Editing an antibody against a minor capsid protein

The target is a minor capsid protein, or possibly one domain of it, with this sequence: MTRPIKKKLLCHTVKYSAYKGVSSGWGGAEGTYKPAIDLKFVRVQEVSGVIQTAQGEALGSKTIMFMDAKHTPYDLMSVNLKSKVVFHGREFLVKDIKYMYDATLLHHLEVELE

The binder is an antibody Fv with heavy and light chains, and it starts as: VH: EVQLVQSGPELKKPGASVKVSCKASGYDITDYKINWVRQAPGQGLEWMGWINAYEGEPTYADDFKGRFVFSLDTSVSTAYLQISSLKAEDTAVYYCERYSITSNWGQGTLVTVSS VL: DIQVTQSPSSLSASVGDRVTITCITSTDSYPNLNWYQQKPGKVPKLLISGASTLQPGVPSRFSGSGSGTDFTLTISSLQPEDVATYYCLQDDDDYDTFGQGTKVEIK

Folding the sequences together gives this model.
Amino acid sequence: MTRPIKKKLLCHTVKYSAYKGVSSGWGGAEGTYKPAIDLKFVRVQEVSGVIQTAQGEALGSKTIMFMDAKHTPYDLMSVNLKSKVVFHGREFLVKDIKYMYDATLLHHLEVELE
Amino acid sequence: EVQLVQSGPELKKPGASVKVSCKASGYDITDYKINWVRQAPGQGLEWMGWINAYEGEPTYADDFKGRFVFSLDTSVSTAYLQISSLKAEDTAVYYCERYSITSNWGQGTLVTVSS
Amino acid sequence: DIQVTQSPSSLSASVGDRVTITCITSTDSYPNLNWYQQKPGKVPKLLISGASTLQPGVPSRFSGSGSGTDFTLTISSLQPEDVATYYCLQDDDDYDTFGQGTKVEIK
């Protein structure tokens, strides 16, 4: 199947602040962020899975944001770790990014949030 | 088990208004769009439009721009269809439907408009 | 805008017959075409999504096919419980459009 994720299932809007890295010059080691945007046509779902804790692996949930190459109006290759995502008023950070290809073309991202 | 339970049948006079409710259970209503579909007696299905239940933003088919208003109250997991200035031609069964890969339908609400 | 023409408007067939219903869209719609079944007095039920994906619990005698603007629902061996009106729906990104319906009856 090479079809885009159905646009109608991409029903969520998040506030997205891209992580810029550590600023140079005056300062502290804290990262900085681009101004937040309203990022439409994503889908955020919680899924069951294995998570890491201080005591090792445990059963829990993961939050995954789906971004479609055709329908999500963002440069998917520019999504990076530590970016901020606000969904349902809750703040998350990008923990991991899976790039899902159809042959050589990027089809969608599965972005793990924490 | 996803369920959409609609409000009961309505008998109205021309010029009145009606508000049909569609209460969702078994899922988070903000995760899926809600379609509204009309079926006049003996006729086919007509897509009226949808509401994005996360943002509350409606989209209407051309024939339903005007007297038809979709709304949402997420605190009670309920979508609404309001029809104003009712006409006899509005007599129909009105369905809500959760847009998903499995599709889930309410039981329908008969609205009858007669003098 | 988008028009969806469904044919035939009605048909009558014997138990065991192969039945085909056609849906023609005014613009290239593949694979965004769904098929619904509405039995008398019942709510509509999704049979097939994405032109050809059979929904869970739907008998394997139902199948869908198509490309571009031409789509077909096939019942390989009509059964008494298949008496219903069948609708195609173009599931476009922004709008939906139902076909007019095909009433299927047993001779």

The site includes target K7, K8 and L9 in a helix, H12, T13, K40, R43 and F87 in strands, and R3, K6, C11, H71 and H88 in loops. Numbering is sequential along each chain, and binder residues are marked heavy or light. Every structure and binding verdict here comes from computation rather than experiment. The starting design is the initial running best.

Step 1. Light D91, in CDR-L3, forms salt bridges with target K6 and K8 and a backbone hydrogen bond to K6. What does light D91Y do?

Result: Predicted binding is greatly reduced. The antibody adopts a different pose, with the tyrosine against target M77. A bulky, neutral ring probably cannot replace the charge that holds the lysines.

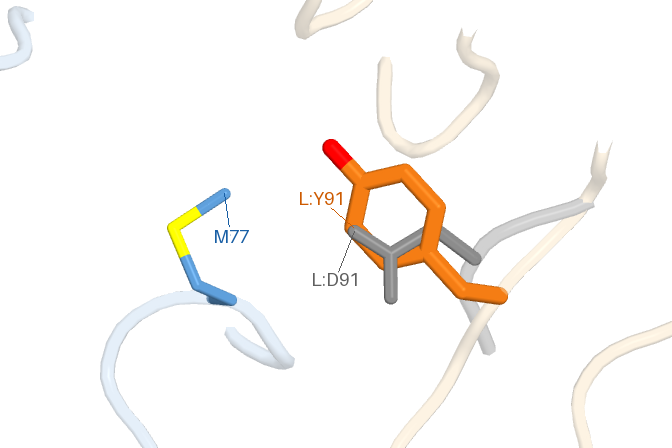
Light D91Y near target M77, with the old binder laid onto the new pose, the old side chain gray, the new one orange and target residues blue. Each close-up shows one of several predicted models, with close polar atoms joined by dashes; the description keeps to bonds found in a majority of the models.

Step 2. Light P31, in CDR-L1, rests against target R3. How does light P31D fare?

Result: It is far inferior by the score. The aspartate hardly reaches R3. Elsewhere, heavy Y32 leaves target L9, and hydrogen bonds from heavy Y54 to target H88 and light D91 to target K6 disappear. These scattered losses suggest a subtle shift across the interface.

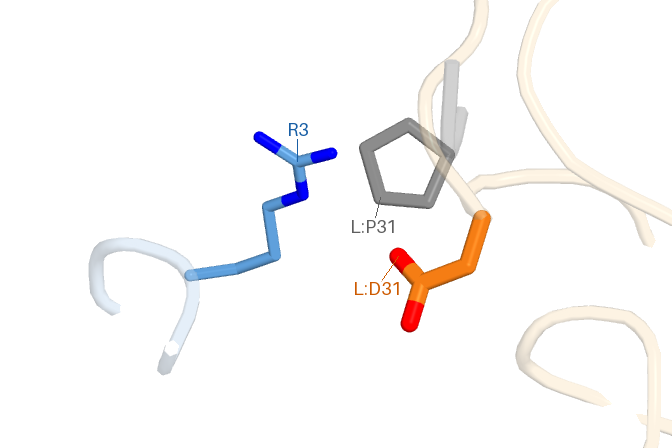
Light P31D with target R3.

Step 3. What if the same proline beside target R3 receives the edit light P31I?

Result: Predicted binding again falls sharply. Isoleucine still packs against R3, but heavy Y54 loses its hydrogen bond to the target H88 backbone. In this background, proline's rigidity may help position the loop.

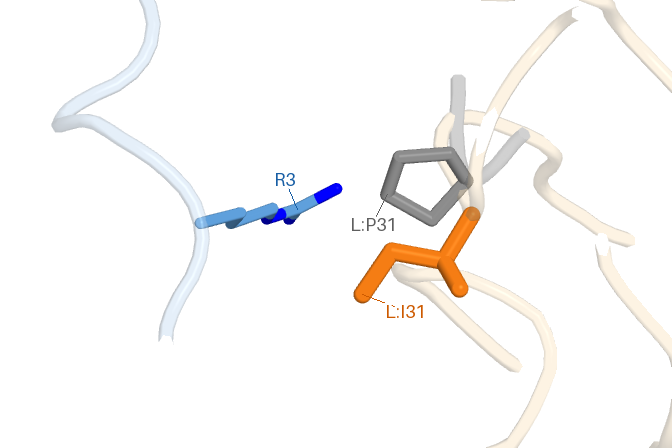
Light P31I with target R3.

Step 4. Heavy S100, in CDR-H3, grazes target L9, while light N32, in CDR-L1, hydrogen-bonds to target K6. What follows from heavy S100L with light N32D?

Result: The pair is far inferior by the score, and no reliable pose emerges. Leucine near L9 and an acid near K6 look chemically reasonable, and either edit could be responsible.

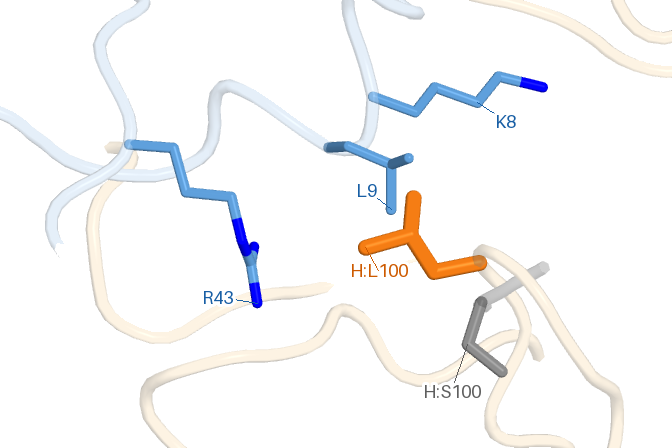
Heavy S100L laid onto the earlier pose, with target K8, L9 and R43.

Step 5. Heavy T30, in CDR-H1, packs against target H88 and hydrogen-bonds to it, and heavy S100 lies at the edge of target L9. How do heavy T30W and S100F perform together?

Result: Predicted binding is greatly reduced, and the placement is uncertain. Large rings may crowd sites that held small polar residues, though their effects cannot be separated.

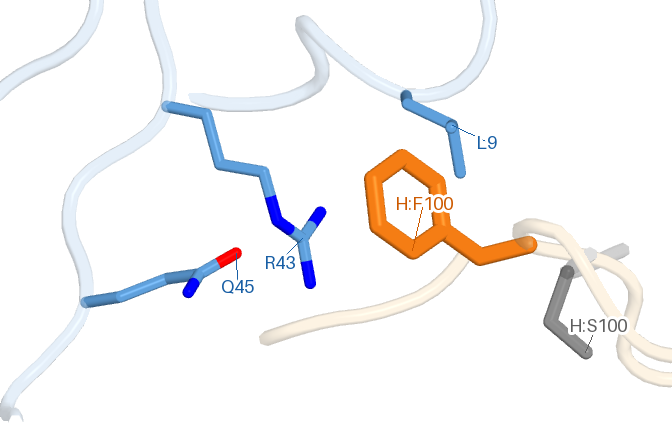
Heavy S100F laid onto the earlier pose, with target L9, R43 and Q45.

Step 6. Heavy Y54, in CDR-H2, packs against target H12, T13, F87 and H88 and hydrogen-bonds to the backbones of T13 and H88. What is the effect of heavy Y54H?

Result: The variant scores as far inferior and has no dependable pose. Histidine is also aromatic, but it is probably too short to reproduce tyrosine's packing and hydrogen bonding.

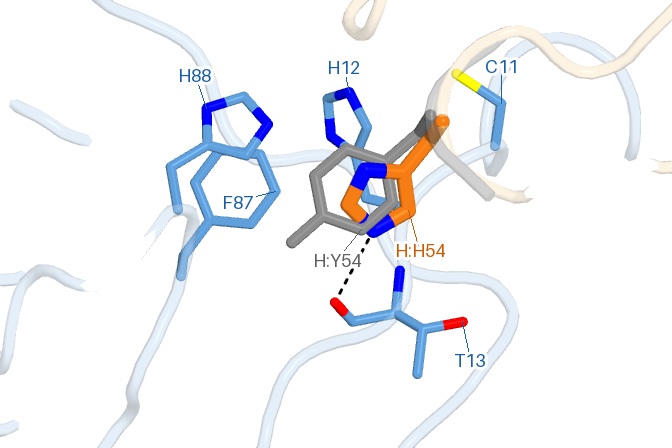
Heavy Y54H with target C11, H12, T13, F87 and H88.

Step 7. Light D93, in CDR-L3, lies against target K7. What happens with light D93E?

Result: Predicted binding drops steeply, leaving the pose in doubt. The charge is preserved, so side-chain length or loop shape may be what matters here.

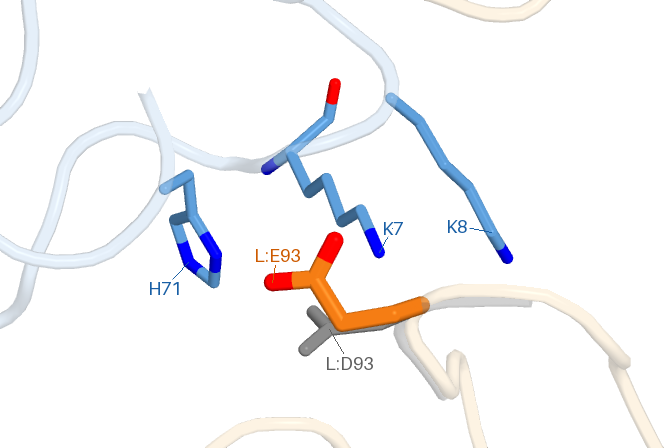
Light D93E laid onto the earlier pose, with target K7, K8 and H71.

Step 8. Heavy I101, in CDR-H3, only brushes target L9. How does heavy I101E compare?

Result: It is superior by the score and is carried forward in the new running best. Glutamate also only brushes L9, so its contacts do not explain the gain. Extra negative charge may suit this lysine-rich site from a distance.

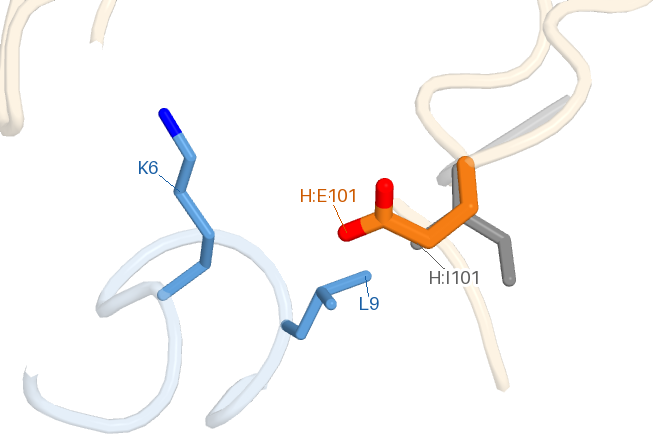
Heavy I101E with target K6 and L9.

Step 9. Heavy T30 now hydrogen-bonds to target H12 through its backbone, besides engaging H88, and light P31 rests on target R3. What comes of heavy T30I with light P31Y?

Result: Predicted binding is much reduced, with no trustworthy pose. Isoleucine lacks threonine's hydroxyl, and tyrosine is far bulkier than proline. Either change might unsettle the fit.

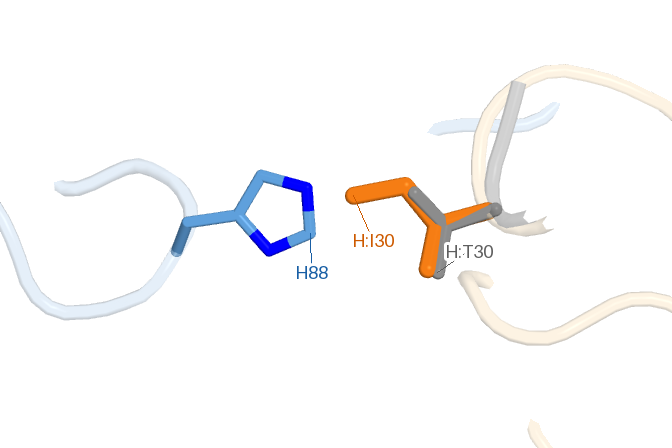
Heavy T30I laid onto the earlier pose, with target H88.

Step 10. Light Y30, in CDR-L1, packs against target R3 in the running best. What does light Y30D do?

Result: By the score it is far inferior, and its pose is unresolved. Arginine can lie along an aromatic ring, and a short acid probably cannot replace that surface despite its complementary charge.

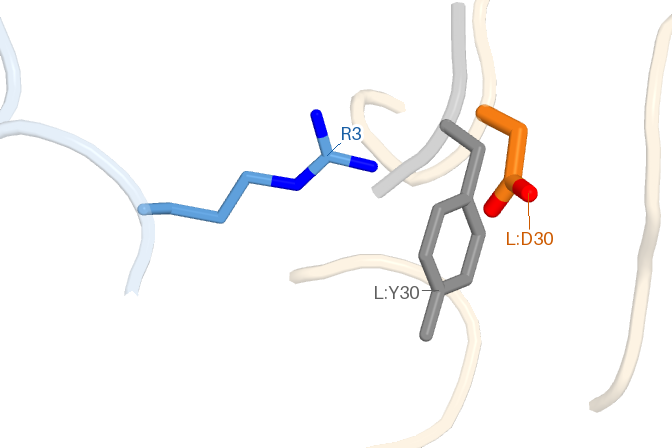
Light Y30D laid onto the earlier pose, with target R3.

Step 11. Light N32 hydrogen-bonds to target K6, and light D93 touches target K7. How do light N32P and D93G fare together?

Result: Predicted binding falls far below the running best, without a credible pose. Proline removes a polar side chain and restricts the backbone, while glycine removes a charge and loosens it. Either or both could contribute.

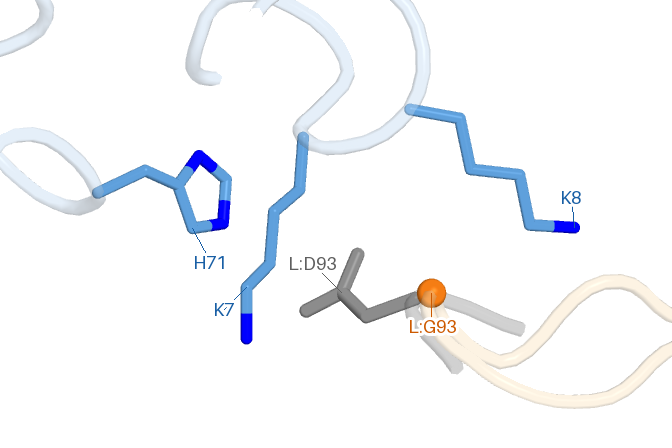
Light D93G laid onto the earlier pose, with target K7, K8 and H71.

Step 12. Heavy E55, in CDR-H2, hydrogen-bonds to target T13, and light D91 pairs with target K6 and K8. What follows from heavy E55Y with light D91Q?

Result: The combination is far inferior by the score and cannot be placed with confidence. Losing the charge at light 91 is a plausible cause, consistent with step 1, but the heavy edit may share the blame.

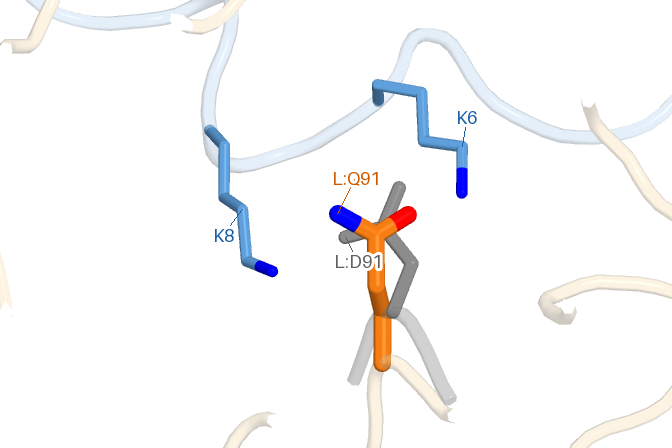
Light D91Q laid onto the earlier pose, with target K6 and K8.

Step 13. Heavy N52, in CDR-H2, hydrogen-bonds to the backbone of target C11. What is the effect of heavy N52Q?

Result: Predicted binding is greatly reduced, and no reliable pose is found. Glutamine offers the same amide on a longer arm, which may overshoot a backbone partner with little freedom to move.

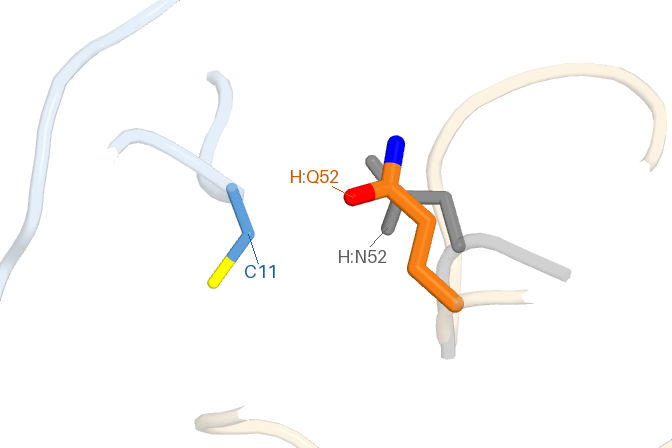
Heavy N52Q with target C11.

Step 14. Light D94, in CDR-L3, forms a salt bridge with target K7. How does light D94N compare?

Result: It is far inferior by the score, with an uncertain pose. Asparagine is nearly the same size as aspartate, which points to the lost charge as the cause.

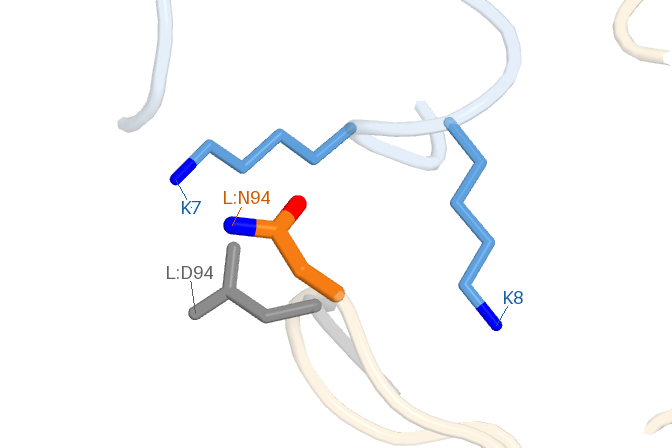
Light D94N laid onto the earlier pose, with target K7 and K8.

Step 15. Heavy K33, in CDR-H1, packs against target K8, and light P31 against target R3. What happens with heavy K33L and light P31D together?

Result: Predicted binding is improved, and both edits join the running best. Leucine keeps the packing on K8, probably relieving repulsion between the lysines, and aspartate now forms a salt bridge with R3. Neither edit can take sole credit. Light P31D scored poorly in step 2, so its effect appears to depend on heavy K33L, heavy I101E or both.

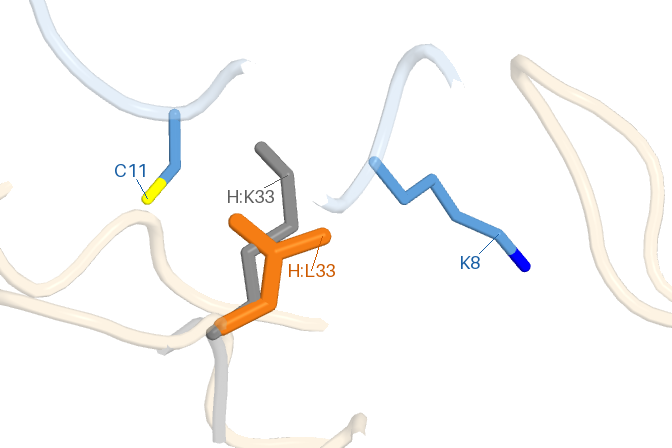
Heavy K33L with target K8 and C11.

Step 16. Heavy E55 packs against target T13 and hydrogen-bonds to it. What does heavy E55T do?

Result: Predicted binding is essentially unchanged, and the running best keeps its glutamate. Threonine only skims target C11 and T13, suggesting that the lost hydrogen bond contributes little.

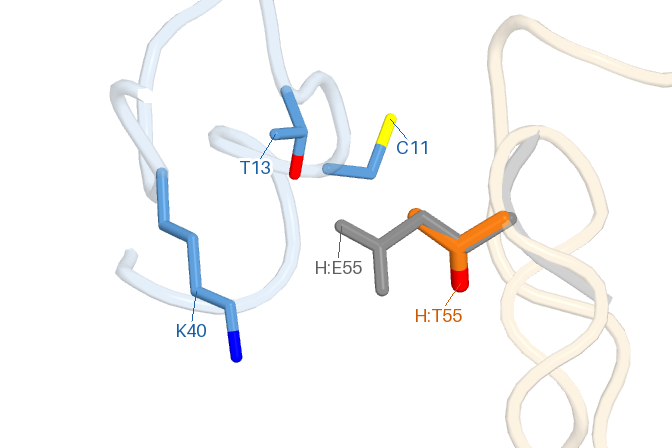
Heavy E55T with target C11, T13 and K40.

The overall best is the step 15 design, carrying heavy K33L, heavy I101E and light P31D. It is far superior to the start by the score, and its interface is predicted with confidence. Its sequence is: VH: EVQLVQSGPELKKPGASVKVSCKASGYDITDYLINWVRQAPGQGLEWMGWINAYEGEPTYADDFKGRFVFSLDTSVSTAYLQISSLKAEDTAVYYCERYSETSNWGQGTLVTVSS VL: DIQVTQSPSSLSASVGDRVTITCITSTDSYDNLNWYQQKPGKVPKLLISGASTLQPGVPSRFSGSGSGTDFTLTISSLQPEDVATYYCLQDDDDYDTFGQGTKVEIK

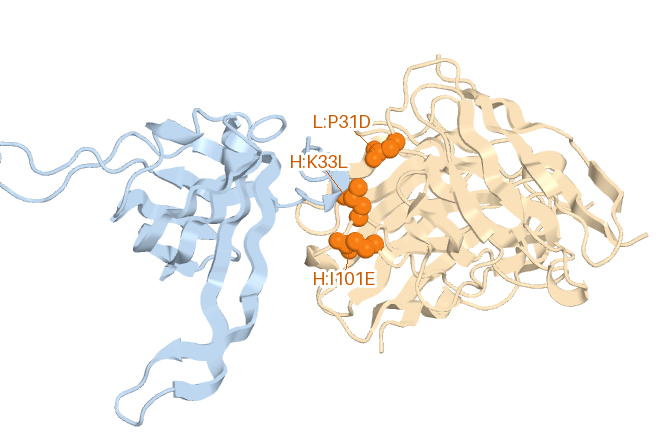
The final complex, with the target pale blue, the binder pale orange and side chains that differ from the start as orange spheres.

The predictions favor a binder that meets target K6, K7 and K8 with well-placed acids. Light D91, D94 and D96 supply the salt bridges, and light 93 prefers aspartate to glutamate. Heavy W50 and Y99 pack against target K8, though neither was edited. Leucine at heavy 33 and aspartate at light 31 are favored as a pair, alongside glutamate at heavy 101.

Around target C11, H12, T13, F87 and H88, the predictions favor an exact fit, with asparagine at heavy 52 and tyrosine at heavy 54, while heavy 55 accepts glutamate or threonine. Near target R3 they favor keeping tyrosine at light 30. Heavy T30, heavy S100 and light N32 are sensible to retain, although they were changed only in paired edits.

The edits to avoid, on these predictions, are those that neutralize light D91 or D94, lengthen heavy N52 or light D93, shrink heavy Y54, or replace light P31 alone in the starting design.